The target is the anti-sigma factor antagonist from Amycolatopsis acidicola.

Target sequence: MSEFDEVRSLPVRATDLLRVRREDSASVVVLHFTGDIDLSTAGFLAEQLRLAEESAAPPASLVADLEGVGFLGSAGLMVLARQQEQCERRGIPFLIVGSSRAVVRSIEMAGLETVLRVVPTIQEALAV

Starting antibody Fv, numbered sequentially along each chain: VH: QVQLQQSGPDVVRPGVSVKISCKGSGYTFDDFYVHWVKQSHAKSLEWIGVIFPFTDKIKYNQKFKGKAAITVDKSSSTAYLELARLTSEDSAIYYCASSDDYGLLEYWGQGTSVTVSS VL: DIVLTQSPATLSVTPGDSVSLSCRASQTVEDYLHWYQQKSHESPRLLIKYTSTLLSGIPSRFSGSGSGTDFTLSINSVETEDFGMYFCQQSNSPPLTFGAGTKLELK

This is the structural model for those sequences.
Amino acid sequence: MSEFDEVRSLPVRATDLLRVRREDSASVVVLHFTGDIDLSTAGFLAEQLRLAEESAAPPASLVADLEGVGFLGSAGLMVLARQQEQCERRGIPFLIVGSSRAVVRSIEMAGLETVLRVVPTIQEALAV
Amino acid sequence: QVQLQQSGPDVVRPGVSVKISCKGSGYTFDDFYVHWVKQSHAKSLEWIGVIFPFTDKIKYNQKFKGKAAITVDKSSSTAYLELARLTSEDSAIYYCASSDDYGLLEYWGQGTSVTVSS
Amino acid sequence: DIVLTQSPATLSVTPGDSVSLSCRASQTVEDYLHWYQQKSHESPRLLIKYTSTLLSGIPSRFSGSGSGTDFTLSINSVETEDFGMYFCQQSNSPPLTFGAGTKLELK
Repeated sequence: MSEFDEVRSLPVRATDLLRVRREDSASVVVLHFTGDIDLSTAGFLAEQLRLAEESAAPPASLVADLEGVGFLGSAGLMVLARQQEQCERRGIPFLIVGSSRAVVRSIEMAGLETVLRVVPTIQEALAV
Repeated sequence: QVQLQQSGPDVVRPGVSVKISCKGSGYTFDDFYVHWVKQSHAKSLEWIGVIFPFTDKIKYNQKFKGKAAITVDKSSSTAYLELARLTSEDSAIYYCASSDDYGLLEYWGQGTSVTVSS
Repeated sequence: DIVLTQSPATLSVTPGDSVSLSCRASQTVEDYLHWYQQKSHESPRLLIKYTSTLLSGIPSRFSGSGSGTDFTLSINSVETEDFGMYFCQQSNSPPLTFGAGTKLELK
């Protein structure tokens, strides 16, 4: 009988520091991220965005909802910038939902506010 | 192993300029914020400014505008701090520091002593 | 500019003592308050980020608490390697600012 010790269950593993919930519709794929986007989780962010882009058929759009993100570091900013460029080449609209200070100020401090399409609400992202 | 290696100490006359270098290794240089900090003889720390090398976006502490100029050479993974028209009040240890978080100074250079001597 | 006031300026202790270092901000910095250690002739070292998050490799005898304007760095059972300067720093609003520091020294 395989016995895992639930008492030692850590609330978060490295892969659990950033979680995603995906919603698909006929015209959009939305990824809802919760947690922190840092050096340890930027790879997970990149992989989820890549998978969502692969399943999006033009003219569908891709939305990264960062309302549940408490920290957005430069590694994550670079992932988002690369995803914007990739989506642009394929004619797929890519939008970021974020109104928190952690997300908005991070983008501003990196000088990416003119590169990334950021809207404050999911409703606005879906209206594009 | 993020490492920041700064240029050696300078002793200079008042009125000249000095340029301090900070070479990063062990990471992708363009992906990390680089900060500059002044530490005077009273041990006080003053933030000079930050640059994000990928975009060249700079934010200065207003106190140091006109005194300090921050630049990067991405091809050599090196950040620079130039201090203009030095006075004795500019005598200090100058640090570069780096992080993936614009508000943190996680990895520090060893410091560069600048002495303005008349 | 946000002013950070650290107290006491100097704290003299014997190894094994538990201590608390205070940092008070002139206006709220939310949880954007960080702590650094600087030993003699060394660069500063980040210990705690965002009030209470311990950096990897920092001993668990260090902890941080507080919010808004009042923050505390605690050292449980001081060791001889802990002597030096401790600075708080805020990143709530540019310019980034530091406290004047607390010197932790052997009694």

Every structure, gain, loss and neutral effect described here is computed, not measured.

## Design 1

Heavy-chain Tyr102, in CDR-H3, lies against target Arg105, Ser106 and Met109. Is Y102R affinity-enhancing, affinity-reducing or neutral?

Result: Neutral in the prediction, so the starting antibody remains the working design. Arg102 keeps only the Met109 contact. Salt bridges to target Glu113 and Arg101 disappear, but a new one to Arg82 and added packing on Gly111 and Leu112 may compensate.

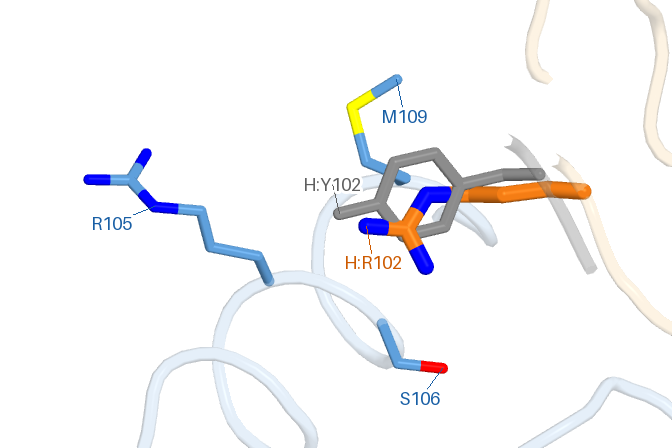
Heavy-chain Y102R, with the old side chain gray, the new one orange, and target Arg105, Ser106 and Met109 blue. Dashes in these pictures mark polar contacts in a single prediction; the text counts only contacts that most of the models share.

## Design 2

Heavy-chain Phe32, in CDR-H1, rests on target Leu39. Does the F32Y variant still hold onto the target as well as before?

Result: Yes, it is predicted to hold about as well, and the substitution is not kept. Tyr32 only grazes target Leu39 and Ser74, so its added hydroxyl seems to find no useful partner.

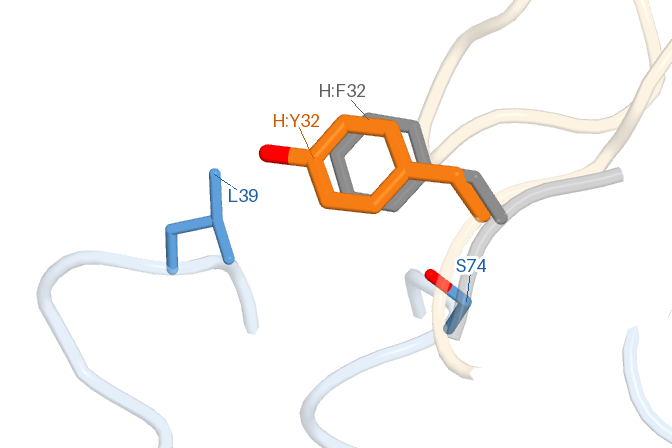
Heavy-chain F32Y beside target Leu39 and Ser74.

## Design 3

Heavy-chain Asp100, in CDR-H3, makes a backbone-to-backbone hydrogen bond with target Ser74. Is this binder improved by D100E?

Result: It appears so; predicted binding improves, and this becomes the working design. Glu100 keeps the link to Ser74, packs against target Asp38, Leu39 and Phe71, and hydrogen-bonds to the Leu39 backbone. The charge is unchanged, so the extra methylene probably supplies the reach needed to engage this target loop.

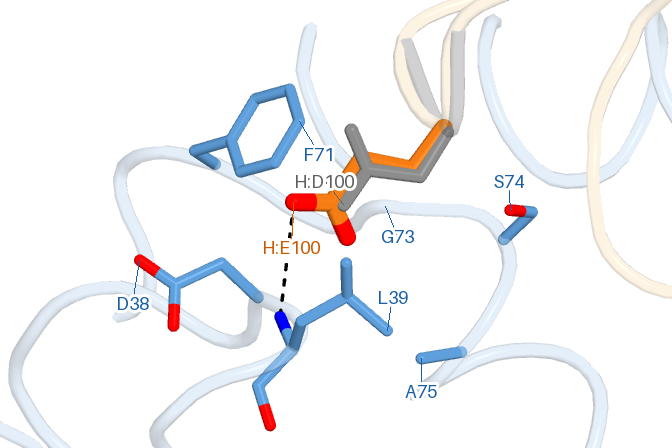
Heavy-chain D100E with target Asp38, Leu39, Phe71 and Ser74.

## Design 4

Heavy-chain Tyr33 (CDR-H1) and Phe52 (CDR-H2) both touch target Ser74 and Ala110, and Phe52 also meets Met78. Could Y33N+F52Y weaken the interaction?

Result: Yes, it is expected to weaken it greatly, and the pair is dropped. Asn33 hydrogen-bonds to Ser74 but leaves Ala110, while Tyr52 sits on target Met109 and Ala110, away from Met78. Heavy-chain Lys57 loses its bonds to target Glu108 and Glu113. Poorer aromatic cover of the target's helices is a plausible cause, though neither substitution can be singled out.

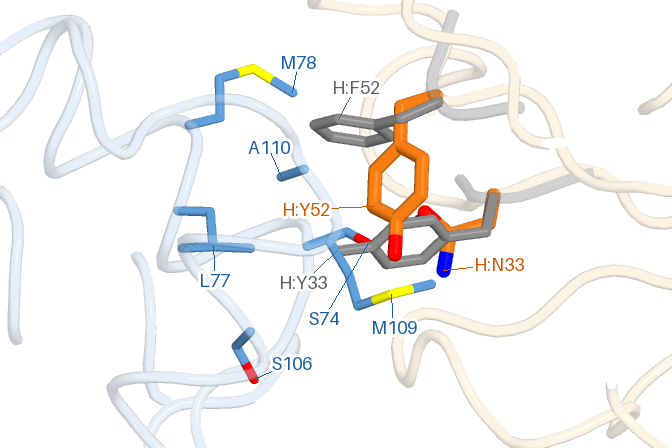
Heavy-chain Y33N+F52Y with target Ser74, Met78, Met109 and Ala110.

## Design 5

Heavy-chain Phe52 spans target Ser74, Met78 and Ala110, while light-chain Pro94, in CDR-L3, brushes target Arg105. What is the effect of F52I+P94H on affinity?

Result: Computed affinity decreases, and the working design stands. Ile52 reaches only Ala110, and His94 finds no lasting contact. The antibody shifts, gaining light-chain contacts with target Arg105 while heavy-chain Thr55 lets go of target Ala110 and Leu112. Isoleucine is hydrophobic, but may be too compact to replace the ring.

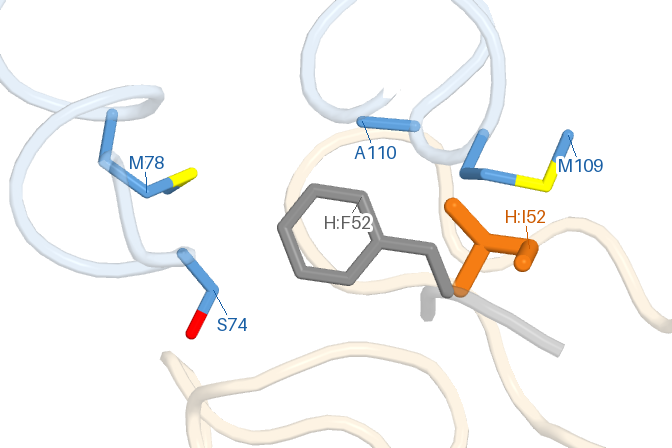
Heavy-chain F52I with target Ser74, Met78 and Ala110.

## Design 6

Light-chain Tyr32, in CDR-L1, skims target Arg101 and Ala102, and heavy-chain Phe52 covers target Ser74, Met78 and Ala110. How does F52P+Y32R change affinity?

Result: The prediction is that it lowers it, so neither substitution is kept. Arg32 lies against Arg101, pairing like charges, and Pro52 retains only Ala110. Nearby heavy-chain residues gain contacts, but heavy-chain Lys57 loses target Glu108, Ala110 and Glu113. Both the missing ring and charge repulsion could contribute.

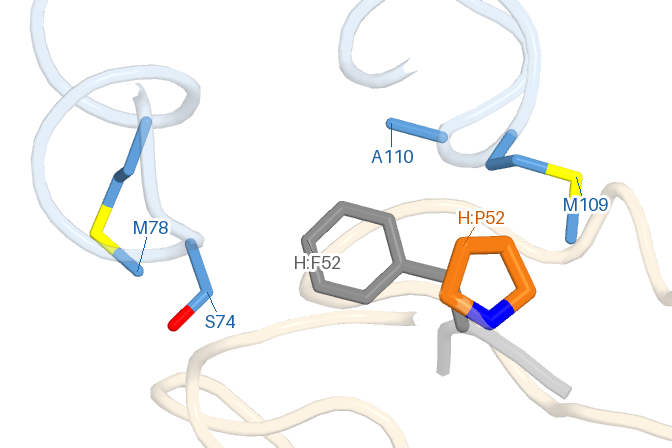
Heavy-chain F52P with target Ser74, Met78 and Ala110.

## Design 7

Light-chain Glu30, in CDR-L1, forms a salt bridge with target Arg101, and heavy-chain Phe52 contacts target Ser74, Met78 and Ala110. Does F52D+E30Y enhance affinity, reduce it or leave it alone?

Result: It sharply reduces predicted affinity and is set aside. No reliable bound arrangement emerges, so new contacts cannot be read. On chemical grounds, putting a carboxylate on a largely nonpolar patch and removing a salt bridge could both be costly.

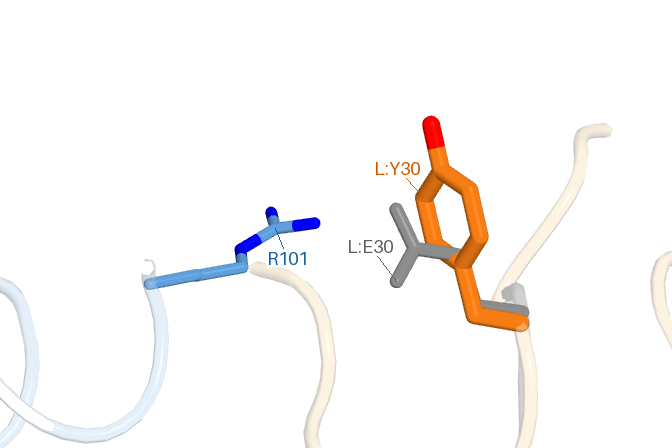
Light-chain E30Y near target Arg101, with the variant overlaid on the working design's pose.

## Design 8

Heavy-chain Tyr33 and Phe52 together cover target Ser74, Met78 and Ala110. Does the Y33R+F52Y variant still hold on as well as before?

Result: No, it is predicted to hold on far less well, and the working design stays. Its placement on the target is too uncertain to assign contacts. A charged, flexible arginine may be a poor stand-in for the ring at 33, but the effect of Tyr52 cannot be separated out.

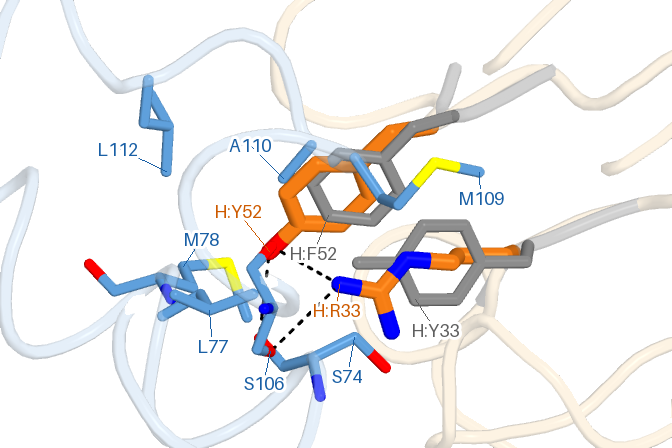
Heavy-chain Y33R+F52Y with target Ser74, Met78, Met109 and Ala110.

## Design 9

Heavy-chain Glu100 engages target Asp38, Leu39, Phe71 and Ser74, while heavy-chain Phe52 meets target Ser74, Met78 and Ala110. Is the binder improved by F52W+E100V?

Result: It appears not; modelled binding is much worse, and the pair is discarded. Trp52 adds target Leu77 and Leu112 to the old contacts, but heavy-chain Tyr33 and Thr55 lose Ala110. Val100 keeps Leu39 packing and the Ser74 bonds, yet gives up Asp38, Phe71 and the Leu39 hydrogen bond. The larger ring may crowd its neighbours, and valine has no polar tip to offer the target loop.

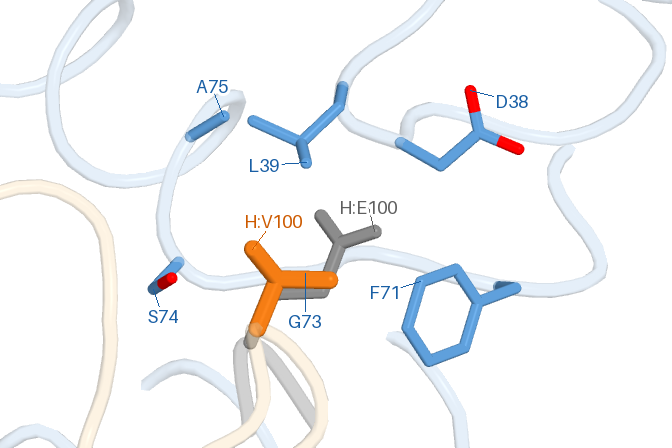
Heavy-chain E100V with target Asp38, Leu39, Phe71 and Ser74.

## Design 10

Light-chain Leu55, in CDR-L2, has no stable contact with the target, whereas heavy-chain Glu100 reaches target Asp38, Leu39, Phe71 and Ser74. Could E100D+L55Q weaken the interaction?

Result: Yes, a weaker interaction is predicted, so Glu100 and Leu55 stay. Asp100 keeps only its backbone bonds to Ser74, and Gln55 remains out of contact. Heavy-chain Tyr33 loses target Ala110, and heavy-chain Phe52 loses target Met78. In light of design 3, the shorter acid is the likelier cause.

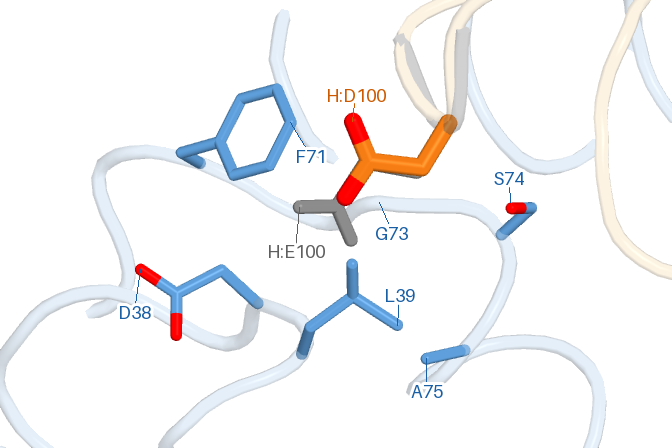
Heavy-chain E100D with target Asp38, Leu39, Phe71 and Ser74.

## Design 11

Heavy-chain Tyr33 presses against target Ser74 and Ala110. What effect does Y33Q have on affinity?

Result: Predicted affinity falls steeply, and the substitution is dropped. There is no dependable pose to inspect, but this lone change shows that the position matters. Glutamine can still form hydrogen bonds, so the broad aromatic face is probably what is missed.

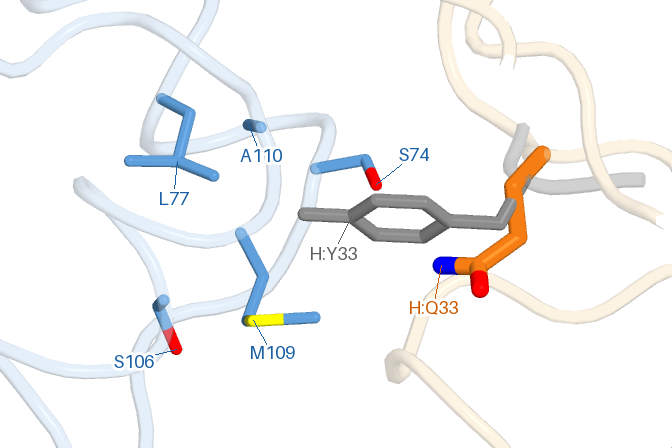
Heavy-chain Y33Q with target Ser74, Met109 and Ala110.

## Design 12

Heavy-chain Asp30, in CDR-H1, makes no persistent target contact, and heavy-chain Tyr102 lies along target Arg105, Ser106 and Met109. How does D30E+Y102H change affinity?

Result: It is expected to raise it, and both substitutions join D100E in the working design. Glu30 stays out of contact, and His102 touches the same residues as the tyrosine did. The contacts do not explain the gain or show which substitution provides it.

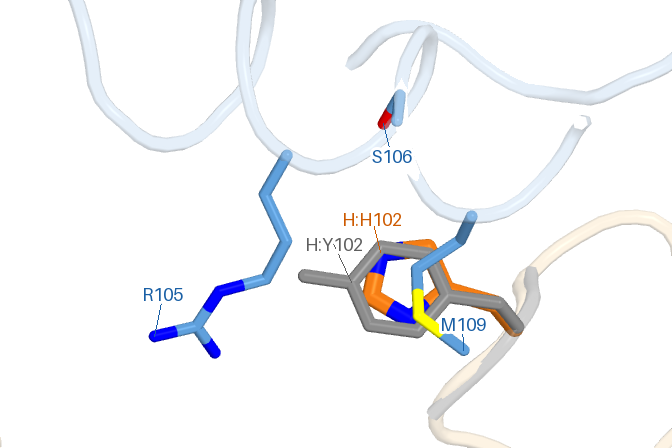
Heavy-chain Y102H with target Arg105, Ser106 and Met109.

## Design 13

Heavy-chain Tyr33 now contacts target Ser74, Met109 and Ala110, and light-chain Tyr32 just reaches target Arg101. Is Y33F+Y32D affinity-enhancing, affinity-reducing or neutral?

Result: Roughly neutral as computed, so the pair is not adopted. Phe33 preserves the tyrosine's contacts, suggesting that the hydroxyl is dispensable. Asp32 forms a salt bridge with Arg101, but light-chain Asn92 loses a hydrogen bond to that same arginine, and the effects may cancel.

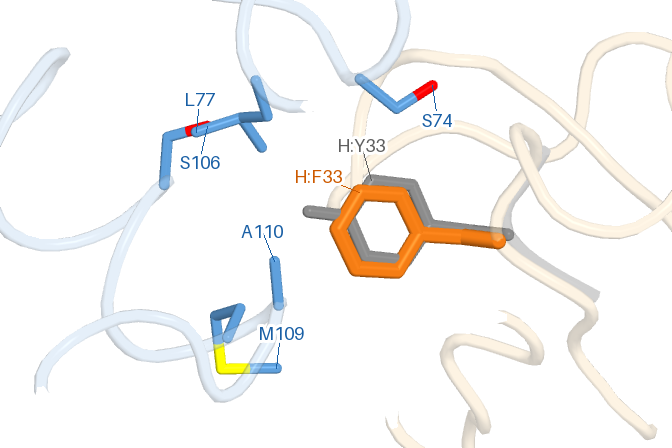
Heavy-chain Y33F with target Ser74, Met109 and Ala110.

## Design 14

Heavy-chain Glu100 touches target Asp38 and Leu39 and hydrogen-bonds to Leu39 and Ser74, while light-chain Ser91, in CDR-L3, grazes target Arg105. Does E100D+S91P hold onto the target as well as the working design?

Result: No, its predicted hold is weaker, and it is not carried forward. Pro91 still only grazes Arg105. Asp100 stays against Leu39 and bonded to Ser74, but loses Asp38 and the hydrogen bond to the Leu39 backbone. Shorter reach again fits the result, although proline may add a cost of its own.

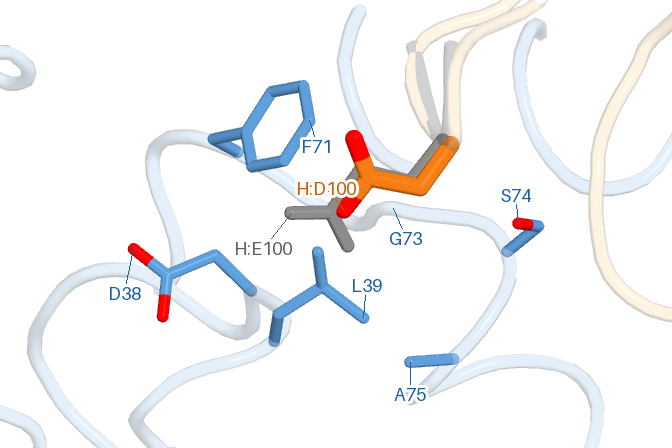
Heavy-chain E100D with target Asp38, Leu39 and Ser74.

## Design 15

Light-chain Leu96, in CDR-L3, has no consistent target contact, and heavy-chain Tyr33 sits on target Ser74, Met109 and Ala110. Is the binder improved by Y33F+L96Y?

Result: It appears so; predicted binding strengthens, and both substitutions are kept. Phe33 holds the same contacts, Tyr96 lightly touches target Arg105 and Met109, and heavy-chain Thr55 loses its packing against Ala110. The larger residue at 96 may fill space beside that helix, but its contacts are faint and neither substitution is tested alone.

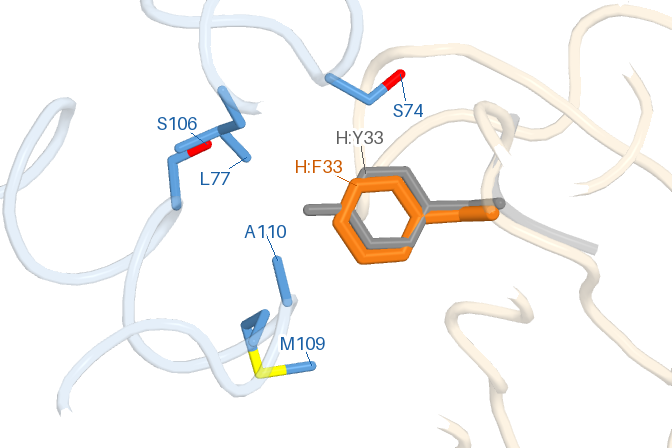
Heavy-chain Y33F among target Ser74, Leu77, Met109 and Ala110.

## Which design is best overall?

Design 15 is, with heavy-chain D30E+Y33F+D100E+Y102H and light-chain L96Y. It is predicted to bind far better than the starting antibody, and its interface is modelled with confidence.

Final sequence: VH: QVQLQQSGPDVVRPGVSVKISCKGSGYTFEDFFVHWVKQSHAKSLEWIGVIFPFTDKIKYNQKFKGKAAITVDKSSSTAYLELARLTSEDSAIYYCASSEDHGLLEYWGQGTSVTVSS VL: DIVLTQSPATLSVTPGDSVSLSCRASQTVEDYLHWYQQKSHESPRLLIKYTSTLLSGIPSRFSGSGSGTDFTLSINSVETEDFGMYFCQQSNSPPYTFGAGTKLELK

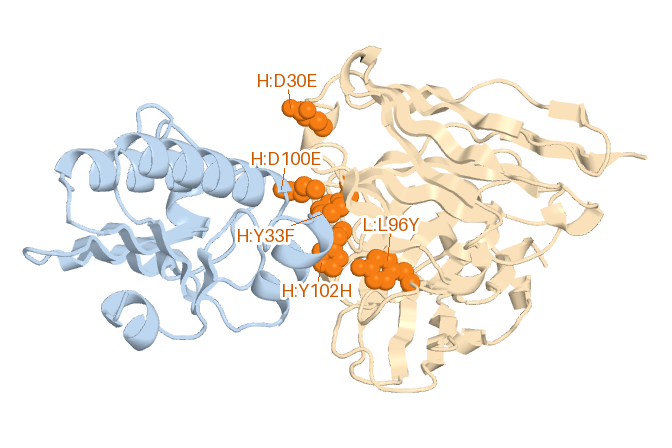
The whole final complex, with the target pale blue, the antibody pale orange and the substituted side chains as orange spheres.

## What does this target want from a binder?

The predictions favor aromatic rings over the helical patch formed by target Ser74, Met78, Met109 and Ala110: phenylalanine or tyrosine at heavy-chain 33, and phenylalanine at heavy-chain 52. At heavy-chain 100 they favor glutamate, which is long enough to hydrogen-bond to the backbone of target Leu39. Heavy-chain 102 is more tolerant, accepting tyrosine, arginine or histidine. Histidine there and tyrosine at light-chain 96 each belong to a favorable pair, without individual credit.

Around this core, the final model has heavy-chain Thr55 bonded to the backbone of target Ala110, heavy-chain Lys57 paired with target Glu113, and light-chain Glu30 and Asn92 holding target Arg101.

The predictions argue against polar or charged non-aromatic residues at heavy-chain 33 and shorter side chains at heavy-chain 100. They also discourage replacing heavy-chain Phe52: every design that does so fares worse, though each carries a second substitution.